Fitting a nanobody to a HicB family antitoxin

A surface that mixes charged groups, nonpolar side chains and exposed backbone poses a double problem: a binder must cover the nonpolar parts while replacing the hydrogen bonds that the polar parts make with water. The target here, a HicB family antitoxin from Gammaproteobacteria, presents such a surface where a helix lies beside beta strands. All structures and outcomes below come from computation, and none has been measured.

Target sequence: MINILKVDGYSAVVNYDPDIDMFRGEFTDLNGSADFYATTIDDLKKEAKISLDTFLTVCKERNIEPIKTYSGRFNTRIPSELHKKLVLIATVQGKSINDFVKQAIEKEIIEAEIT

Starting nanobody: QVQLQESGGGLVQAGGSLRLSCAASGRTISTYTVAWFRQTPGKEREFVAAIIPASGTTLYADSVKGRLTISRGNAKNTVSLQMNVLKPDDTAVYYCAAGVSLKSGDFAYWGQGTQVTVSS

The two are predicted to dock like this:
Amino acid sequence: MINILKVDGYSAVVNYDPDIDMFRGEFTDLNGSADFYATTIDDLKKEAKISLDTFLTVCKERNIEPIKTYSGRFNTRIPSELHKKLVLIATVQGKSINDFVKQAIEKEIIEAEIT
Amino acid sequence: QVQLQESGGGLVQAGGSLRLSCAASGRTISTYTVAWFRQTPGKEREFVAAIIPASGTTLYADSVKGRLTISRGNAKNTVSLQMNVLKPDDTAVYYCAAGVSLKSGDFAYWGQGTQVTVSS
């Protein structure tokens, strides 16, 4: 099962790797990669903090923004019948396709975070 | 501004031992994951061993388990690779690397490499 660990406002995804009998974590919001390994919960939090702080130090040395940025643009493919319904319903509601999709995404994310 | 320098490579007969050393200058690497990689001409760079900062936990490639030992020095600004029972297949250029992501292989600092040659 995947778990989320928060360190100084950054999020990491943690998975257990049975082949090496260790937890592996990886930060998800960084402009780059930082991972950490541990066998206990206490060590996992320590390793996560060390990994994050070391990543931030490297970013500072290289003048790199540490937070991953997203343009807000992406492409998707949906079935043509669903696309027709999207266009019709958005028009009826007086919304652009972008606004309709944005609101649908917001709703799904909020519901996932409650669960 | 971390510079890594490998040393301790050379020619050794099969069954022999070598101790490689990776020394950092500029900044301490005690909070970095440090790894050894090796490469033969025409092949991809191969993971050998790594040492994790806080816990000091070590990871090894299957091909070297039981024969190689990675460790940090007392000042924690050197990392060593003790290589025992060397085989001709261990012949390669060995690189030291320091970074924050082992699995991605995206290491911030790399050494220039040291040649290890194992004769039969």
């Amino acid at each position: 099962m995947i778990n989320i660990l928060k360190v100084d406002g950054y999020s990491a995804v943690v998975n257990y790797d049975p082949d090496i009998d260790m937890f592996r974590g990886e930060f998800t919001d960084l402009n780059g990669s930082a991972d950490f390994y541990a066998t206990t919960i206490d060590d996992l939090k320590k390793e996560a903090k060390i990994s994050l702080d070391t990543f931030l130090t490297v970013c500072k040395e290289r003048n790199i923004e540490p937070i991953k940025t997203y343009s807000g643009r992406f492409n998707t493919r949906i079935p043509s019948e669903l696309h027709k319904k999207l266009v019709l319903i958005a028009t009826v509601q007086g919304k652009s396709i972008n606004d309709f999709v944005k609101q649908a995404i917001e709703k799904e994310i909020i519901e996932a975070e409650i669960t | 501004q971390v510079q890594l320098q490998e040393s301790g490579g050379g020619l050794v007969q099969a069954g022999g031992s070598l101790r490689l050393s990776c020394a950092a200058s500029g900044r301490t690497i005690s909070t970095y994951t440090v790894a050894w990689f090796r490469q033969t001409p025409g092949k991809e760079r191969e993971f050998v061993a790594a040492i994790i900062p806080a816990s000091g936990t070590t990871l090894y490639a299957d091909s070297v388990k039981g024969r190689l030992t990675i460790s940090r020095g007392n000042a924690k600004n050197t990392v060593s690779l003790q290589m025992n029972v060397l085989k001709p297949d261990d012949t390669a250029v060995y690189y030291c690397a320091a970074g924050v992501s082992l699995k991605s292989g995206d290491f911030a600092y790399w050494g220039q490499g040291t040649q290890v040659t194992v004769s039969s």

Numbering is sequential along each chain, with no antibody scheme applied. Initially, the binder's CDR1 loop meets the target helix at Thr54, Val58 and Glu61, CDR2 sits near target Glu47, and CDR3 pairs with the target backbone at Asp35. Each variant is made from, and compared with, the best design so far, called the parent sequence. Replaced residues always belong to the binder, and the residues they touch to the target.

The first replacement is serine 101 to glycine, in CDR3, where the serine rests against Ser33 and Ala34. Predicted binding worsens. No reliable bound structure emerges, but glycine may cost both packing and loop stiffness.

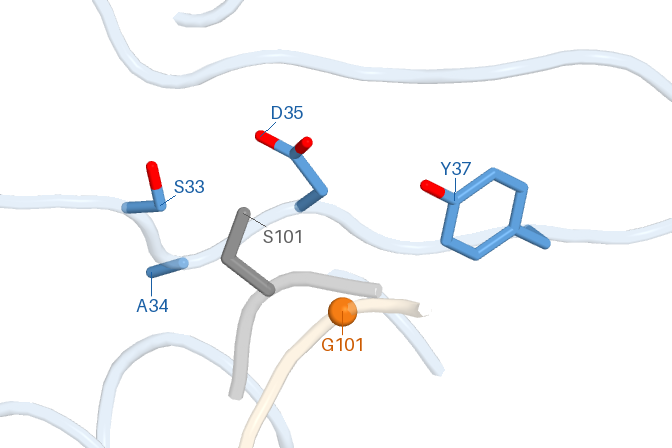
Serine 101 to glycine near target Ser33, Ala34 and Asp35, with the old residue gray, the new orange and the target blue. Only one of the repeated predictions is pictured each time, with dashes for its possible hydrogen bonds; some don't hold up in repeat predictions, and the text doesn't count them.

Tyrosine 32 to tryptophan, valine 100 to phenylalanine and serine 101 to isoleucine come together. Tyr32 lies on Thr54 and Val58, and Val100 against Ala34, Thr54 and Phe55. With these in place, modelled binding is weaker than for the parent sequence. The binder's placement is uncertain, and the added bulk may be hard to accommodate.

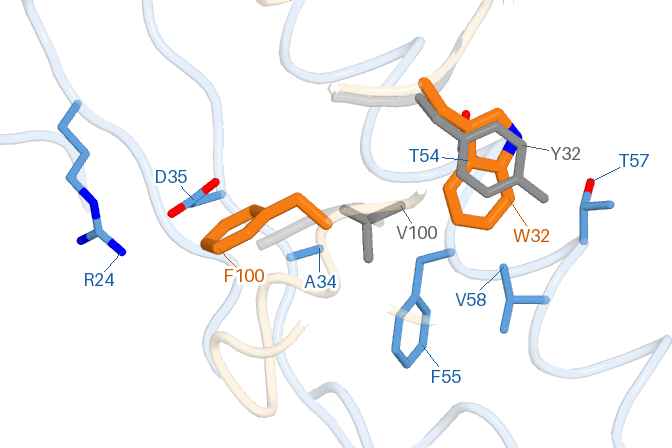
Valine 100 to phenylalanine and tyrosine 32 to tryptophan, overlaid on the parent's pose near target Thr54, Phe55 and Val58.

The next variant combines isoleucine 52 to leucine, alanine 54 to serine and alanine 108 to leucine. Ile52 only grazes Tyr37 and Glu47, Ala54 contacts Glu47, and Ala108 touches Val58 while its backbone bonds to Arg62. The combination is expected to raise affinity, and it becomes the parent sequence. Leu52 now lies against Tyr37, Ser54 bonds to Glu47 and touches Ile50, and Leu108 keeps Val58 but loses Arg62. Better nonpolar packing is a plausible cause, though this variant cannot divide the credit.

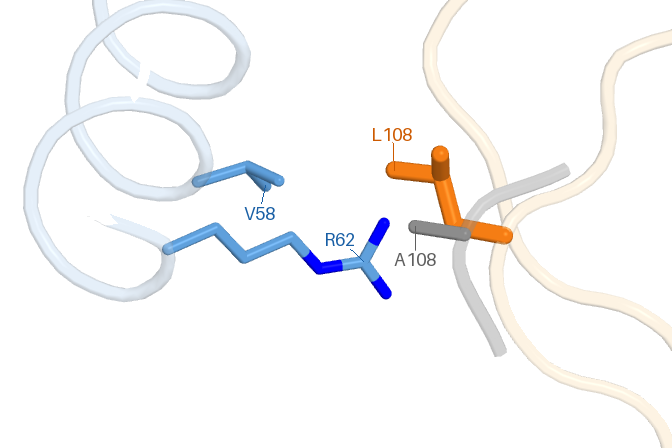
Alanine 108 to leucine beside target Val58 and Arg62.

Serine 54 to alanine is then joined by serine 55 to threonine and aspartate 106 to leucine. Both serines hydrogen-bond to Glu47, while Asp106 scarcely reaches Ser33. Computed affinity rises, and all three are carried forward. Ala54 and Thr55 both bond through their backbones to Glu47, Thr55 retains a side-chain bond as well, and their packing extends to Lys46 and Asp43. Threonine may help by adding a methyl group while keeping the hydroxyl. Leu106 makes no lasting contact.

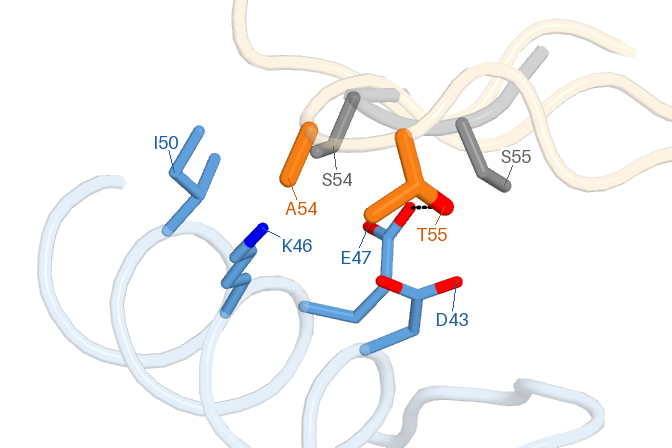
Serine 54 to alanine and serine 55 to threonine beside target Asp43, Lys46, Glu47 and Ile50.

Threonine 31 to tyrosine, proline 53 to tyrosine and lysine 103 to aspartate alter all three loops. Thr31 hydrogen-bonds to Thr54, Pro53 covers Ile50, and Lys103 lies along Arg24 with its backbone bonded to Asp35. Predicted engagement of the target is greatly reduced, and no dependable pose results. The rings may crowd the helix, and the new carboxylate may repel Asp35.

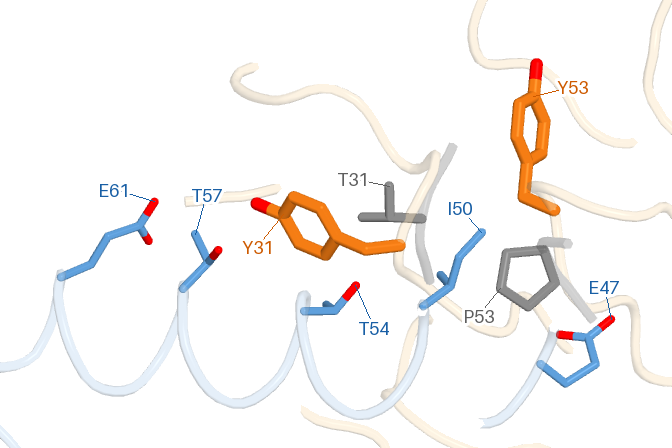
Threonine 31 and proline 53 to tyrosine, overlaid on the parent's pose near target Ile50 and Thr54.

Another variant carries alanine 54 to proline, leucine 102 to phenylalanine and serine 104 to glycine. Ala54 bonds to Glu47, Leu102 bonds to Asp35 and touches Tyr37, and Ser104 brushes Ser33 and Asp35. Modelled binding is sharply down, with the geometry unresolved. Proline is a reasonable suspect, since it has no amide hydrogen to offer Glu47.

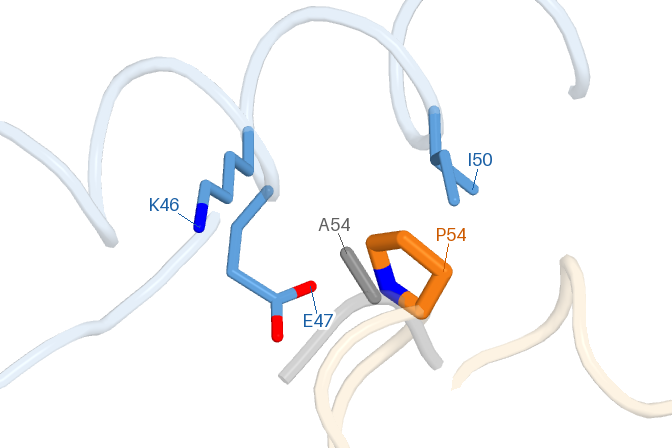
Alanine 54 to proline, overlaid on the parent's pose near target Lys46, Glu47 and Ile50.

Arginine 27 to lysine changes a CDR1 residue that forms a salt bridge with Glu61. Predicted binding improves, and lysine enters the parent sequence. It makes the same salt bridge, so the contacts do not explain the gain.

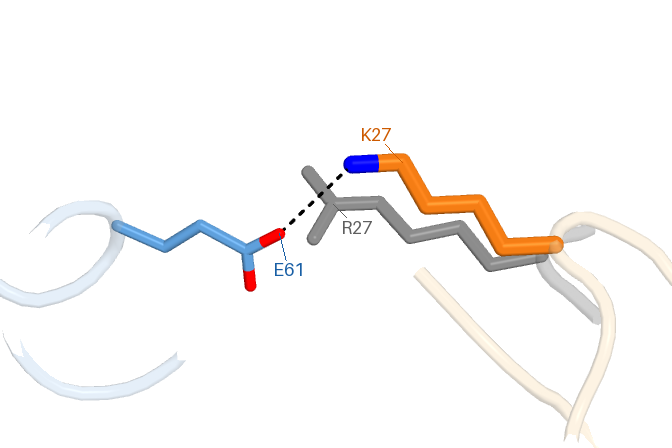
Arginine 27 to lysine beside target Glu61.

Valine 100 to tyrosine enlarges the residue that sits among Ala34, Thr54 and Phe55 and pairs backbone to backbone with Asp35. With tyrosine in place, computed binding is far weaker. The ring keeps those contacts and adds Ser33 and Val58. Touching more need not mean fitting better: the space between strand and helix probably suits a compact side chain.

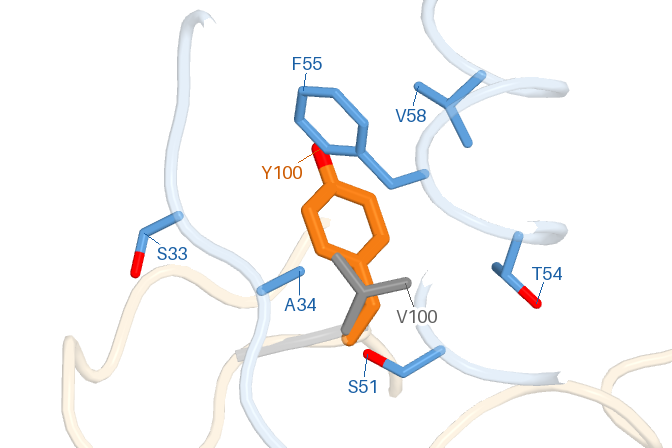
Valine 100 to tyrosine among target Ala34, Thr54, Phe55 and Val58.

Valine 100 to tyrosine appears again with lysine 27 to arginine and serine 101 to glycine. In the parent, Lys27 pairs with Glu61 and Ser101 hydrogen-bonds to Ser33. The set is expected to lower affinity greatly. Arg27 keeps the salt bridge, but Tyr100 lacks the backbone bond to Asp35 and Gly101 loses Ser33, suggesting that CDR3 sits less securely on the strand.

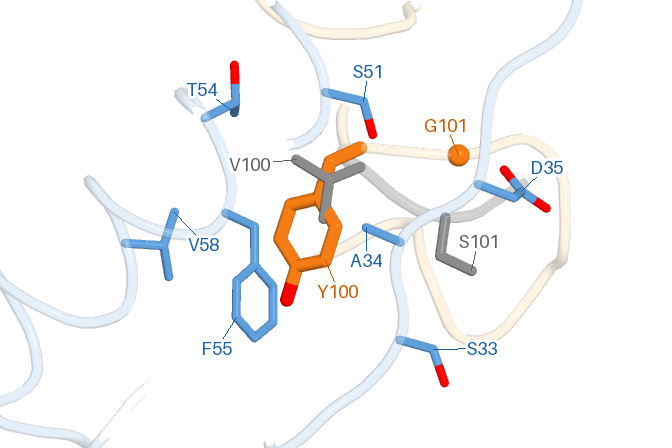
Valine 100 to tyrosine and serine 101 to glycine near target Ser33, Asp35 and Phe55.

Leucine 108 to alanine shortens a side chain resting on Val58. Once it is introduced, predicted affinity falls, although the backbone bond to Arg62 returns. This reversal isolates the leucine's contribution and suggests that covering Val58 is worth more than that bond.

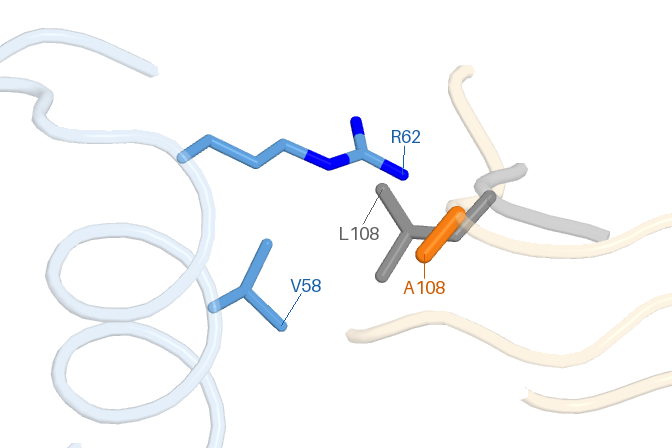
Leucine 108 to alanine beside target Val58 and Arg62.

Leucine 52 to tyrosine, valine 100 to lysine and serine 101 to asparagine follow. Leu52 touches Tyr37 and Glu47, Val100 adjoins Phe55, and Ser101 bonds to Ser33. The modelled effect is a large loss of engagement, with no trustworthy placement of the binder. Putting a charge in valine's largely nonpolar surroundings is one likely cost.

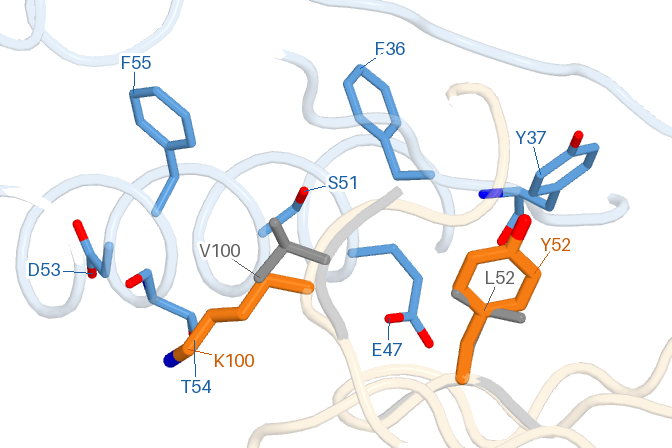
Valine 100 to lysine and leucine 52 to tyrosine, overlaid on the parent's pose near target Tyr37, Glu47 and Phe55.

Threonine 57 to leucine comes with leucine 102 to tyrosine and serine 104 to methionine. Thr57 lies against Met22 and Ala38, Leu102 engages Asp35 and Tyr37, and Ser104 skims Ser33. Computed binding drops steeply. Leu57 keeps the same partners and Met104 makes only glancing contacts, while Tyr102 loses the backbone bond to Asp35. Binder Ser101 also switches its hydrogen bond from Ser33 to Asp35, so CDR3 may have shifted.

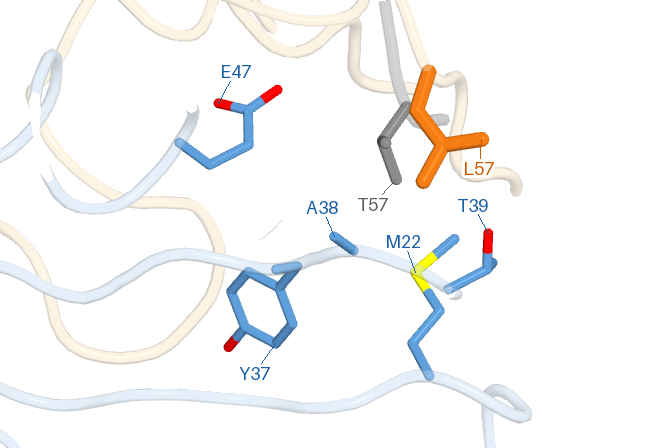
Threonine 57 to leucine beside target Met22 and Ala38.

Threonine 31 to valine and tyrosine 32 to lysine are combined with threonine 57 to leucine. The CDR1 pair holds Thr54 and Val58, and Thr57 touches Met22 and Ala38. Predicted binding worsens greatly, leaving the pose in doubt. Valine resembles threonine in shape but lacks its hydroxyl, and lysine lacks tyrosine's flat face, so the hold on the helix may suffer.

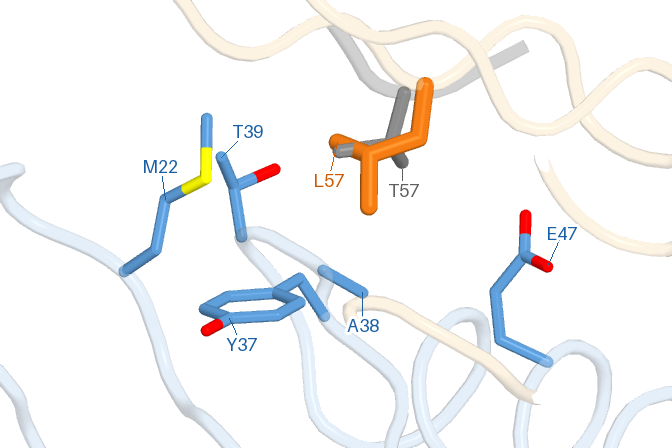
Threonine 57 to leucine, overlaid on the parent's pose near target Met22 and Ala38.

Threonine 57 to asparagine, serine 101 to glycine and leucine 102 to isoleucine change residues that touch Met22, Ser33 and Tyr37, respectively. With these in place, modelled binding is much weaker. Ile102 preserves leucine's contacts, but Asn57 only brushes Met22, Ala38 and Thr39, and Gly101 gives up Ser33. The glycine, unfavorable alone in the starting design, probably contributes.

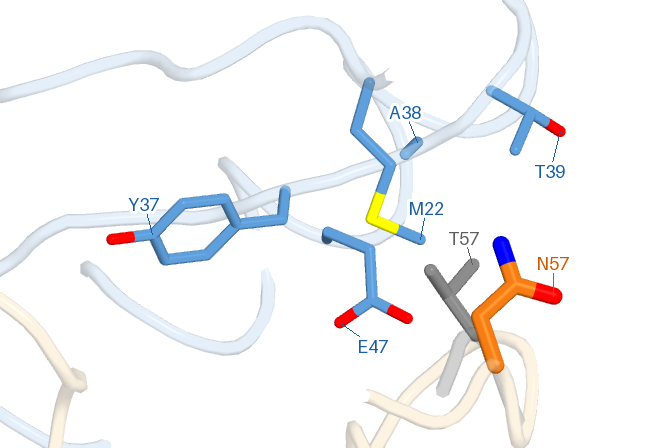
Threonine 57 to asparagine near target Met22, Ala38 and Thr39.

Tyrosine 32 to leucine, leucine 52 to phenylalanine and leucine 102 to valine act where Tyr32 covers Thr54 and Val58 and both leucines meet Tyr37. They are expected to lower affinity markedly. Val102 keeps its partners, but Leu32 no longer reaches Val58, Phe52 loses Glu47, and binder Thr31 loses a hydrogen bond to Thr54. A looser fit along the helix is the likely cause.

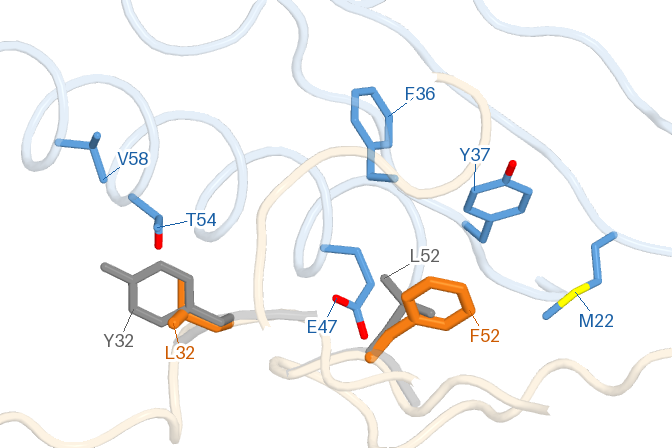
Leucine 52 to phenylalanine and tyrosine 32 to leucine near target Tyr37, Glu47, Thr54 and Val58.

Tyrosine 32 to histidine, threonine 55 to histidine and serine 101 to glutamate replace partners of Val58, Glu47 and Ser33, respectively. Computed affinity falls a long way, and the complex is poorly defined. Histidine may not reproduce threonine's bond to Glu47, and glutamate would bring negative charge near target Asp35.

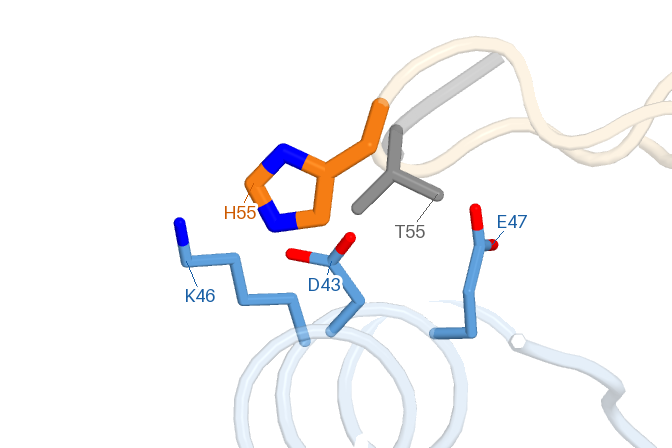
Threonine 55 to histidine, overlaid on the parent's pose near target Asp43, Lys46 and Glu47.

Lysine 27 to tyrosine, leucine 52 to methionine and serine 104 to glycine arrive together. Lys27 pairs with Glu61, Leu52 touches Tyr37 and Glu47, and Ser104 hardly meets Ser33. Predicted engagement improves, and this variant becomes the parent sequence. Tyr27 exchanges the salt bridge for a hydrogen bond, Met52 additionally reaches Phe36, and Gly104 stays peripheral. Flexible, unbranched methionine may fit more closely, although no replacement here is tested alone.

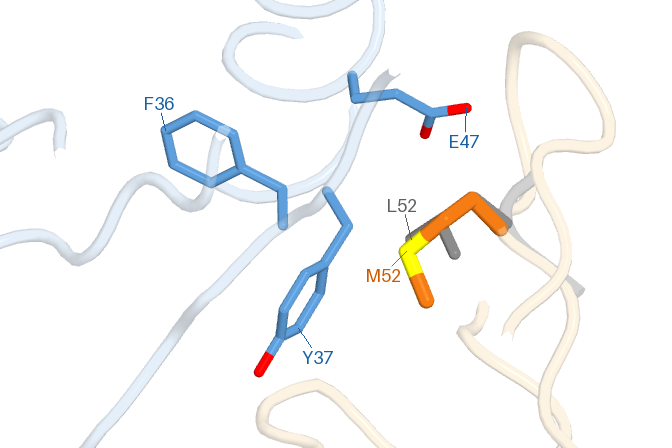
Leucine 52 to methionine among target Phe36, Tyr37 and Glu47.

Methionine 52 to glutamine, alanine 54 to serine and serine 101 to proline make up the next variant. Met52 lies against Phe36, Tyr37 and Glu47, Ala54 against Lys46, Glu47 and Ile50, and Ser101 against Ser33 and Ala34. Modelled binding is far down, with no reliable structure. Glutamine may be too polar for its aromatic neighbors, and proline may distort the strand pairing. Ser54, once part of an improved variant, is a less obvious suspect.

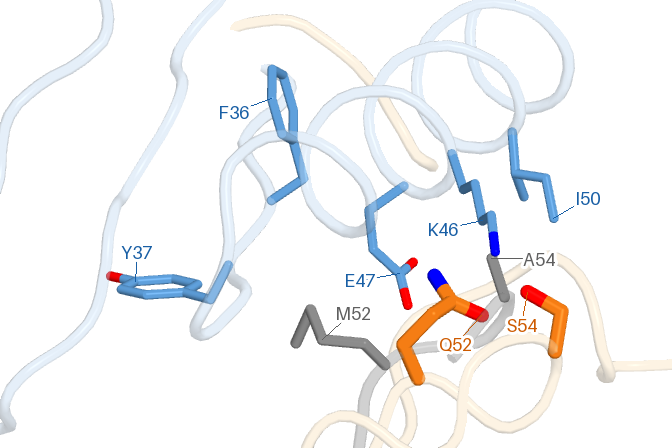
Methionine 52 to glutamine and alanine 54 to serine, overlaid on the parent's pose near target Phe36, Tyr37, Glu47 and Ile50.

The best design overall differs from the start by Tyr27, Met52, Thr55, Gly104, Leu106 and Leu108. It is predicted to bind far better, and its interface is modelled with confidence.

Final nanobody: QVQLQESGGGLVQAGGSLRLSCAASGYTISTYTVAWFRQTPGKEREFVAAIMPATGTTLYADSVKGRLTISRGNAKNTVSLQMNVLKPDDTAVYYCAAGVSLKGGLFLYWGQGTQVTVSS

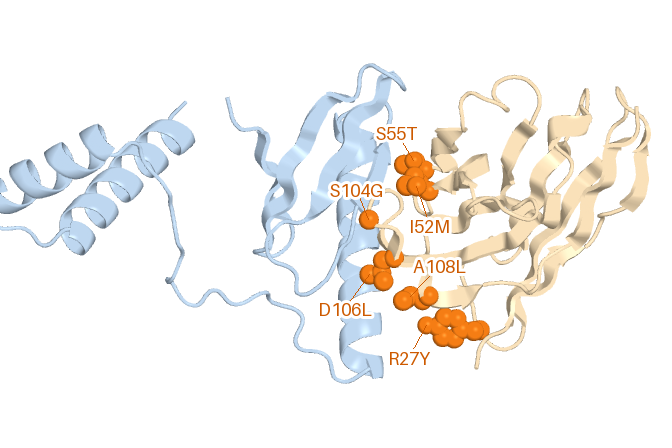
The final complex, with the target pale blue, the binder pale orange and side chains that differ from the start as orange spheres.

Along the target strand, the predictions favor a CDR3 whose backbone bonds to Asp35 through binder positions 100, 102 and 103. They prefer compact valine at 100, serine at 101 for target Ser33, and leucine at 102 against target Tyr37. In CDR2 they favor a flexible nonpolar residue at 52, alanine and threonine at 54 and 55 around target Glu47, and retention of Pro53 and Thr57. Farther along the helix, they favor binder Thr31 and Tyr32 over target Thr54, binder Leu108 on target Val58, and a partner for target Glu61 at position 27, which need not be charged.

Single replacements support the preferences at binder positions 100, 101 and 108, and lysine over arginine at 27, while the rest are inferred from combinations. The predictions weigh against aromatic or charged residues at 100, aromatic rings at 52, glycine at 101, and proline at 54 or 101, where the binder's backbone lies close to its hydrogen-bonding partners.